Substitutions in a minibinder against an N-acetyltransferase domain-containing protein

The target was an N-acetyltransferase domain-containing protein, or possibly one domain of it: MYLTTERLKINRLHNTDWPLFQRLHQDPRTMEWIGDVPDDDDLQQRFTSRLAPWLKTSFHMLCVVLTVKATGEAIGMMGVNAEWKPYAQAEIGYTLLPHVCGQGYGSEALAAVCDFLLNECEFHKLKASVVEGNWASRRILEKNGFLLEGTLRDNYLLRGEWVNDWVFGRLNARA

The starting minibinder had 71 residues: ESEIEIMLKILADFAKKKGLLEEVEEKIKDMSEEELEELLRAFNRFGFNGFRERSLSAFTREEFEEFLRRR

Here is the predicted structure of the unmutated complex.
């Protein structure tokens, strides 16, 4: 799988992407809305599980790396958990390095990945969950046609505090 | 290497760290390919490979034993 946008190349995770993977998971700023920084063993197991070839019927996460065409800099990742059976659904998440946030890269990448999932893979519905208060992530979803479907109270324990989740969905227009 | 092969290695390593490798080996030895895939899908959801998954090291032996019993 290989996608391009105006400013980005989007490629599957390769074993040479370990340094980026570490940076994104070991920086408290990138983990602010996700959780505690994982230890090295847990992080390696996550990385390894995402290297296998992916199909829309796979149960492991598709992980793609976002690279700026002009500079060659890898700036973030997006993940896709396919739920092809029984209802052709997929959950999406994304993480960018802090210095590139606020420049439209997340929205640009999400648009390309959604197009791939809806049109090439033919998923019926895309889903995403965002901790309540993470307005930057919510804005990216709304720009990409995701609608707020609900708020799940005390749905996640984030650094010892119960938080609510905003649940978003986007239906395939061709469904 | 296939996703099944990779996930089996991760399951085995996790089970070994919890002192339950023999129990896992006994449980899977007679499974069909379809049954094994269903187990690995469930293991993936157990707290692994989500966007906000709980670290596998954070699961207790007792939680993992219950996971295995329900399968």
């Amino acid at each position: 799988m290989y996608l391009t946008t105006e400013r980005l190349k989007i490629n599957r995770l390769h074993n040479t992407d370990w340094p980026l993977f570490q940076r994104l998971h070991q920086d408290p700023r990138t983990m602010e809305w996700i959780g505690d920084v994982p230890d090295d063993d847990d992080l390696q197991q996550r990385f390894t599980s995402r290297l296998a070839p992916w199909l829309k019927t796979s149960f492991h996460m598709l992980c793609v790396v976002l690279t700026v065409k002009a500079t060659g800099e890898a700036i973030g990742m997006m993940g896709v958990n396919a739920e092809w059976k029984p209802y052709a659904q997929a959950e999406i998440g994304y993480t960018l390095l802090p210095h590139v946030c606020g420049q439209g890269y997340g929205s640009e990448a999400l648009a390309a990945v959604c197009d791939f999932l809806l049109n090439e893979c033919e998923f019926h519905k895309l889903k995403a969950s965002v901790v309540e208060g993470n307005w930057a992530s919510r804005r990216i979803l709304e720009k990409n046609g995701f609608l707020l479907e609900g708020t799940l109270r005390d749905n996640y324990l984030l650094r010892g505090e119960w938080v609510n989740d905003w649940v978003f969905g986007r239906l395939n227009a061709r469904a | 290497e296939s996703e099944i092969e990779i996930m089996l290695k991760i399951l085995a390593d996790f089970a070994k760290k919890k002192g339950l490798l023999e129990e896992v080996e006994e449980k899977i030895k007679d499974m069909s390919e379809e049954e094994l895939e269903e187990l690995l899908r469930a293991f993936n959801r157990f707290g692994f490979n989500g966007f906000r998954e709980r670290s596998l090291s954070a699961f207790t032996r007792e939680e993992f034993e219950e996971f295995l019993r329900r399968r």

The site ran from the target helix carrying D42, Q45, R46 and S49, through a loop around F59, to strands bearing G79, E91 and Y156. The binder's first and third helices met the target helix and F59, while the loop after its third helix reached the strands and target D42. All structures and outcomes here were computed rather than measured, and real binding may differ. Each mutant was made from the best design so far, called the reference, and compared with it.

The first mutant changed binder E to N at position 37, N to E at 44, F to H at 48 and L to F at 56. In the third helix, E37 and N44 had touched target F59, with N44 hydrogen bonding to its backbone, and F48 had rested on target Q45, R46 and S49. Loop residue L56 had grazed target D42 and Q45. Predicted affinity fell sharply. No reliable complex emerged, possibly in part because glutamate cannot donate a hydrogen bond as asparagine can.

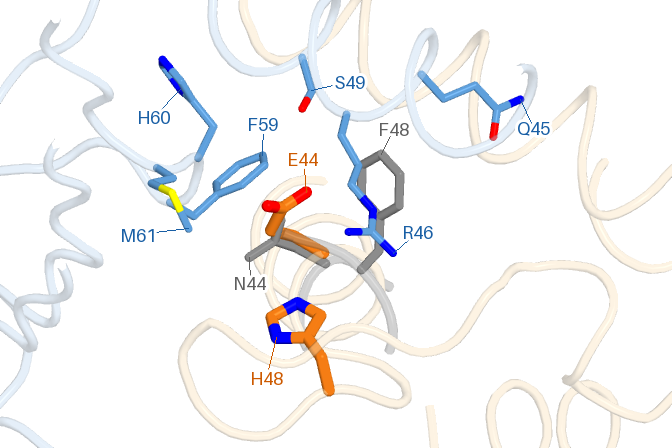
N to E at 44 and F to H at 48 near target R46 and F59, with old side chains gray, new ones orange and target residues blue. These views use one predicted model apiece and draw its polar contacts as dashes; the text follows the consensus of the predictions, so the two can differ.

The second mutant changed M to I at position 7, F to L at 48 and E to Y at 53. M7, in the first helix, had touched target F59, F48 had lain against the target helix, and loop residue E53 had formed salt bridges with target R46 and R50. The modelled interaction got stronger, and this became the reference. I7 reached target S49 as well as F59, the L48 backbone hydrogen bonded to target R46 and R50, and Y53 lay against target P38 and R46. Binder R41 lost its bond to the backbone of target T57. The smaller leucine may have let the backbone approach the arginines, though no substitution was tested alone.

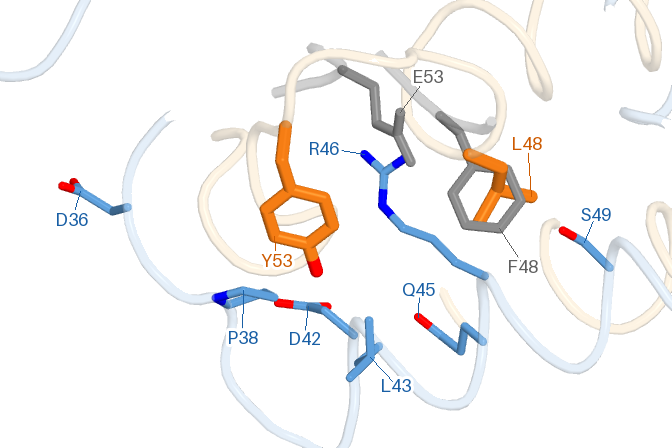
E to Y at 53 and F to L at 48, with target P38, Q45 and R46.

The third mutant carried R to M at position 41 and R to L at 52. R41 had touched target F59, while R52, in the loop, had lain against target I34 and Y156 and formed a salt bridge with D165. The pair was predicted to impair binding severely. The binder could not be placed with confidence, plausibly because leucine has neither the reach nor the charge to pair with target D165.

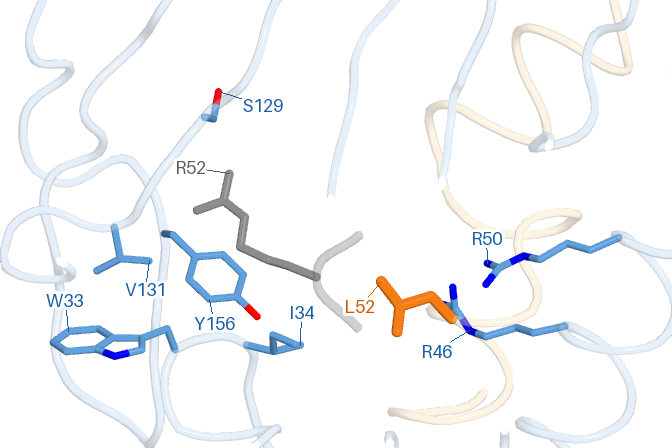
R to L at 52, laid onto the reference pose, near target I34 and Y156.

The fourth mutant combined R to V at position 41, F to A at 51, R to L at 52 and S to T at 57. The arginines had made the contacts just described. F51 had nestled against target M61, G79, N81 and E91 to G93, and S57 had hydrogen bonded to target D42. This mutant scored far below the reference. It had no dependable pose, and removing both the ring and the neighbouring charge probably cost the loop its hold on the strands.

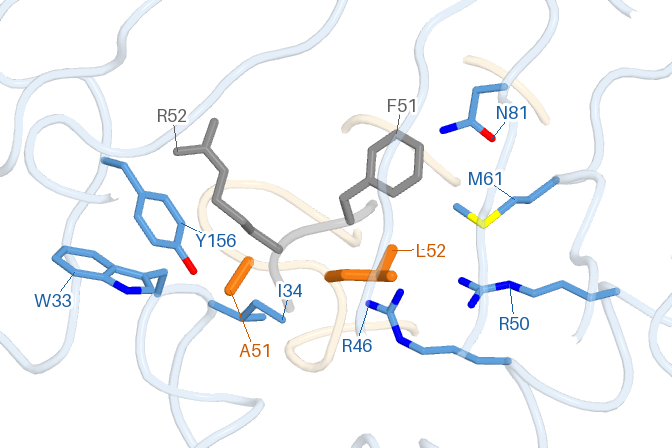
R to L at 52 and F to A at 51, laid onto the reference pose, near target I34, M61 and Y156.

In the fifth mutant, the substitutions were E to M at position 1, I to V at 10 and S to Q at 55. E1 had skimmed target A52 and P53, I10 had touched target Q45 and S49, and S55 had hydrogen bonded to target D42. Predicted affinity dropped steeply. M1 remained peripheral, V10 kept only target Q45, and Q55 touched target P38 and D42 without the hydrogen bond. Y53 traded its packing against target R46 for a backbone bond. Glutamine may have been too long to bond where serine had, shifting the loop.

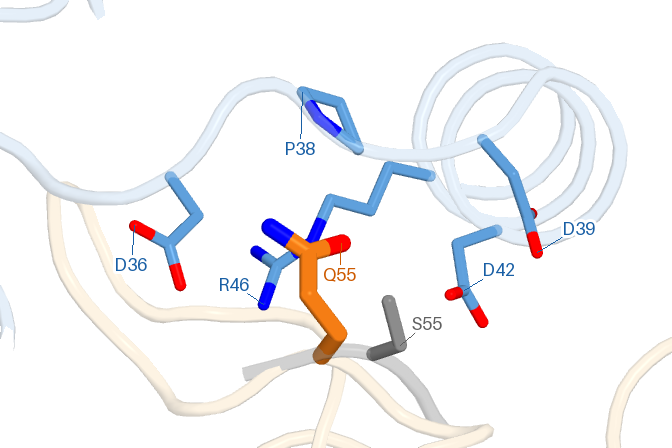
S to Q at 55, with target P38, D42 and R46.

The sixth mutant changed I to M at position 7, L to F at 48, N to D at 49 and Y to Q at 53. I7, L48 and Y53 had held the contacts seen in the second mutant, and N49 had hydrogen bonded to target N81 and the backbone of target F59 and M61. The modelled interaction weakened. M7 lost target S49, F48 lacked the backbone bonds to the target arginines, and D49 and Q53 only brushed target N81 and R46, respectively. Any of these losses could have contributed.

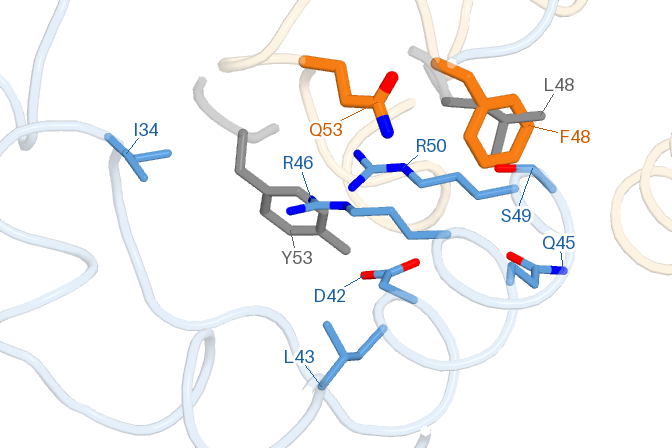
L to F at 48 and Y to Q at 53, with target Q45, R46 and R50.

The seventh mutant had I to M at position 6, N to I at 44, F to I at 51 and Y to V at 53. I6 had touched target T48 and A52, N44 had bonded to target F59, F51 had covered the strands, and Y53 had met target P38 and R46. It scored well below the reference, by a large margin. No trustworthy pose was found, perhaps because isoleucine could replace neither the amide at 44 nor the flat ring at 51.

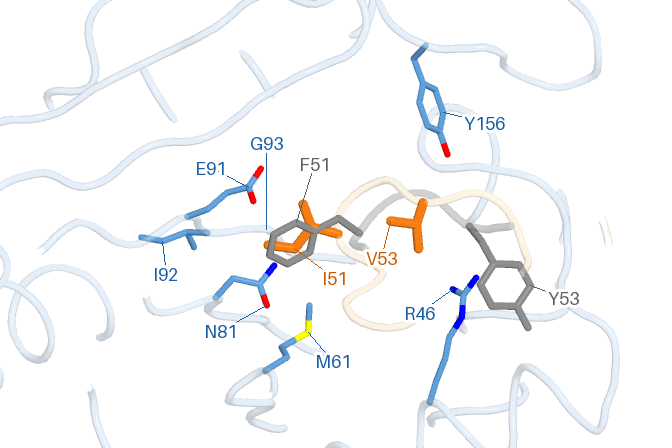
F to I at 51 and Y to V at 53, with target R46, M61 and G93.

The eighth mutant changed E to S at position 3, Y to F at 53 and S to M at 55. E3 had lain along target S58 to H60, hydrogen bonding to the backbone there and to the H60 side chain. Y53 had touched target P38 and R46, and S55 had bonded to target D42. A large fall in predicted affinity followed. The binder's placement became uncertain, which may reflect the removal of polar anchors in separate parts of the site.

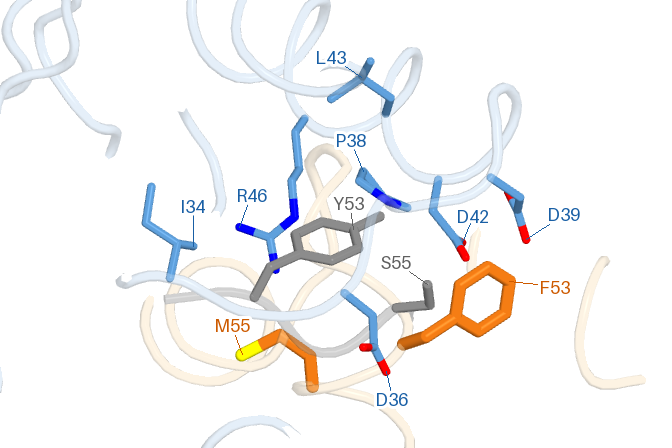
Y to F at 53 and S to M at 55, laid onto the reference pose, near target P38, D42 and R46.

The ninth mutant carried E to H at position 3, E to M at 37 and G to M at 50. E3 had bonded to target F59 and H60, E37 had touched target F59, and G50 had sat at the edge of target R46, R50 and M61. The modelled interaction became much weaker, with no settled pose. Histidine may have been a poor substitute for the carboxylate, or methionine may have crowded the loop at 50.

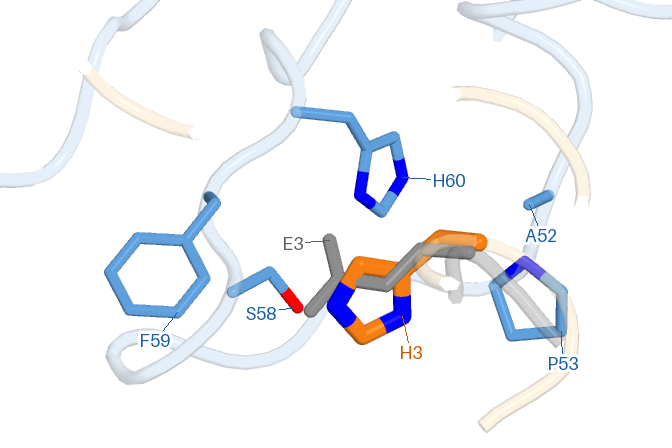
E to H at 3, with target S58, F59 and H60.

The tenth mutant changed S to T at position 2 and D to H at 13. S2 had lightly touched target A52, and D13, in the first helix, had grazed target Q45. These substitutions were predicted to improve binding and were carried forward. T2 behaved like the serine, but H13 hydrogen bonded to target D41 and leaned on Q45. Binder K17 gained a salt bridge to target D41, F14 met target Q45, and the L56 backbone bonded to target D42. Removing a negative charge near target D41 probably let the helices approach.

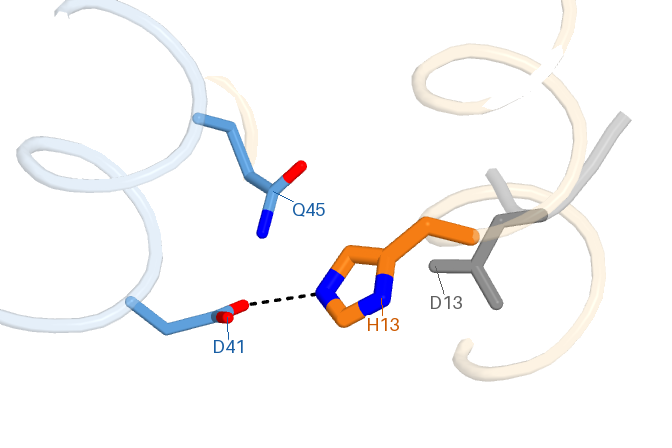
D to H at 13, with target D41 and Q45.

The eleventh mutant combined L to V at position 48, F to V at 51, R to K at 52 and R to E at 54. The backbones of L48 and R54 had bonded to target R50 and R46, respectively, F51 had covered the strands, and R52 had paired with target D165. Predicted affinity fell a long way, and no credible complex formed. Keeping a positive charge at 52 was not enough in this combination, possibly because valine left much of the space at 51 empty.

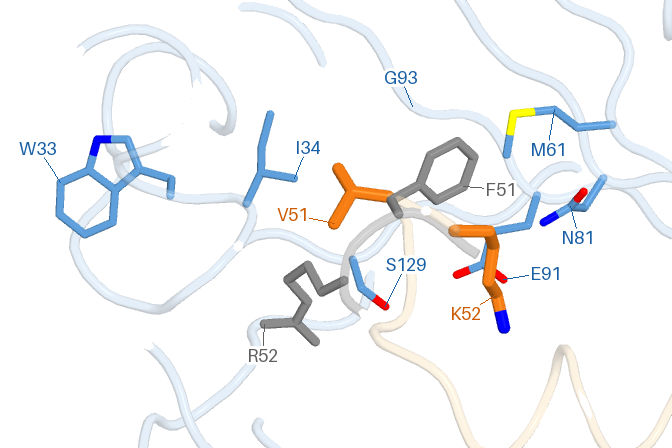
F to V at 51 and R to K at 52, with target I34, M61 and E91.

The twelfth mutant had I to V at position 10, G to A at 47, N to G at 49 and R to F at 71. I10 had touched target Q45 and S49, the G47 backbone had bonded to target R46, and N49 had rested on target N81. R71 had made no lasting contact. The mutant scored above the reference and replaced it. V10 moved to target T48, A47 kept the backbone bond, G49 bonded through its backbone to target N81, and I4 reached target F59. Glycine may have eased the turn into the loop. Valine at 10 was evidently tolerated here, which suggested that the fifth mutant's problem lay elsewhere.

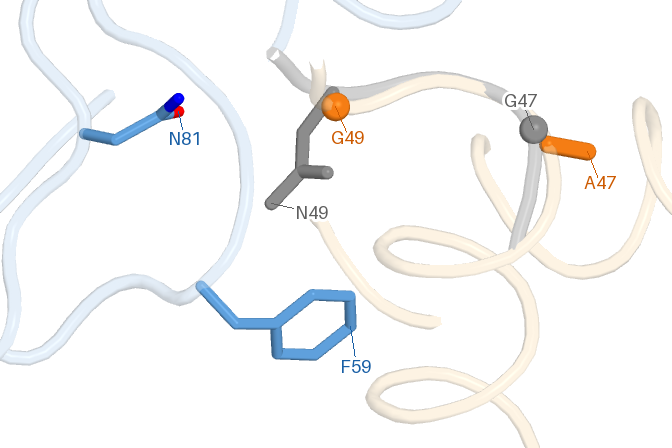
N to G at 49 and G to A at 47, with target F59 and N81.

The thirteenth mutant changed I to Q at position 7, F to Y at 51 and A to E at 58. I7 had touched target S49 and F59, F51 had lain against target M61 and the strands, and A58 had had no stable partner. The changes were predicted to impair binding greatly. Q7 added a bond to the backbone of target S49, but Y51 retained only target G93, and N44 and L48 lost their bonds to target F59 and R50. The space around 51 probably had no room for a hydroxyl.

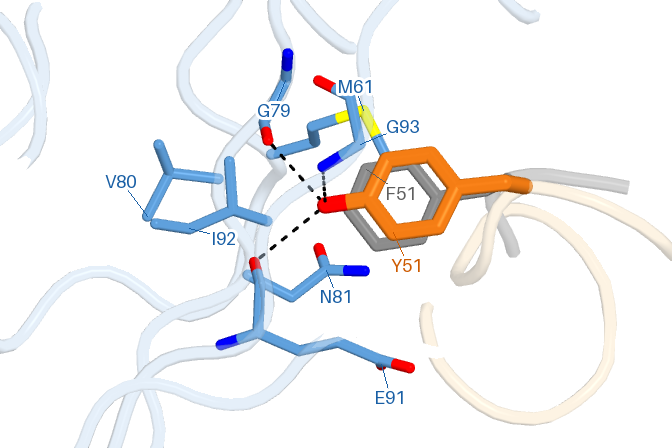
F to Y at 51, with target M61, G79 and G93.

The fourteenth mutant carried A to L at position 12, A to G at 42, R to K at 45 and F to I at 59. None of these binder residues, spread over the first helix, third helix and loop, had consistently touched the target. Predicted affinity rose, and the mutant became the reference. The new residues made no lasting contacts either, so the interface did not explain the gain.

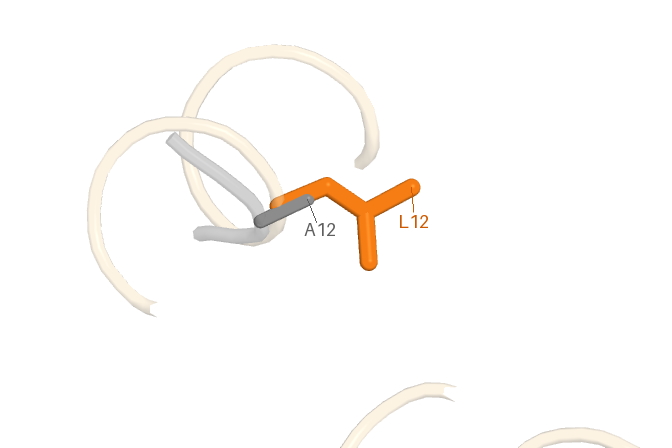
A to L at 12, with no target residue near enough to draw.

The fifteenth mutant changed I to M at position 4 and Y to E at 53. I4 had touched target F59, and Y53 had lain against target H25 and R46, hydrogen bonding to H25. Predicted affinity was essentially unchanged, and the reference stayed. M4 left the interface, while E53 formed a salt bridge with target R46, and R52 and S57 gained bonds to target Y156 and D39. The new polar contacts may have offset the lost packing.

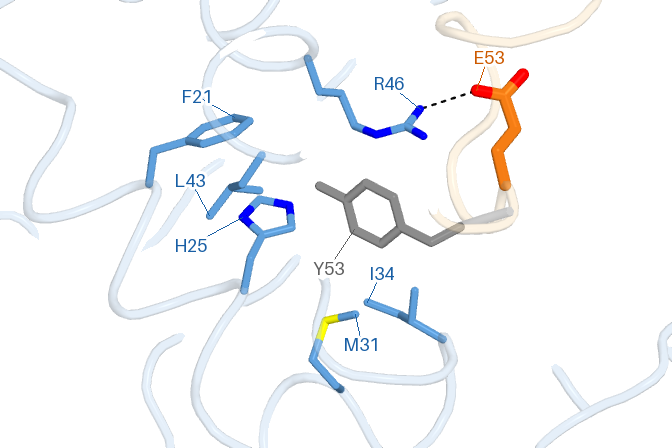
Y to E at 53, with target H25 and R46.

The best design was the fourteenth mutant, which inherited the substitutions of the second, tenth and twelfth, had a confidently predicted interface and scored far above the start: ETEIEIILKVLLHFAKKKGLLEEVEEKIKDMSEEELEELLRGFNKFALGGFRYRSLSAITREEFEEFLRRF

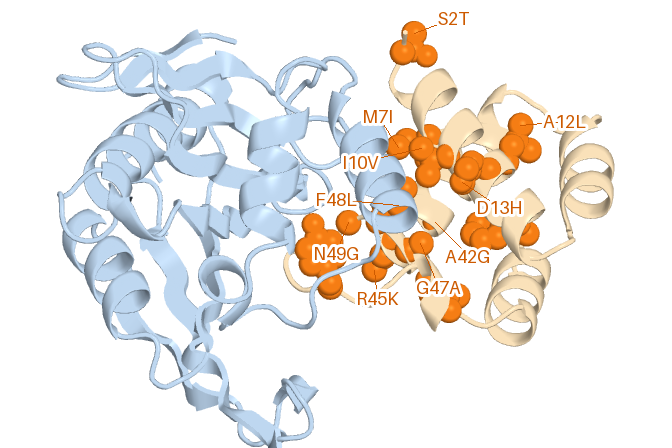
The whole final complex, with the target pale blue, the binder pale orange and side chains that differ from the start as orange spheres.

Overall, the predictions favored a binder loop with phenylalanine at 51 against target M61 and the strands, arginine at 52 paired with target D165, and serines at 55 and 57 bonding to target D42. Leucine at 48 and glycine at 49 went with backbone bonds to target R46, R50 and N81, while position 53 accepted tyrosine or glutamate beside target R46. Around target F59, they favored hydrogen bonds from binder E3 and N44 and aliphatic side chains at 7 and 40. Near target D41, they favored histidine at 13 and lysine at 17.

Combinations that replaced binder E3, N44, F51, R52 or S55 were all predicted to bind much more weakly, even with tyrosine at 51 or lysine at 52. Substitutions always came in groups, so each position's role remained an inference, but the predictions argued against altering that ring or removing those polar anchors.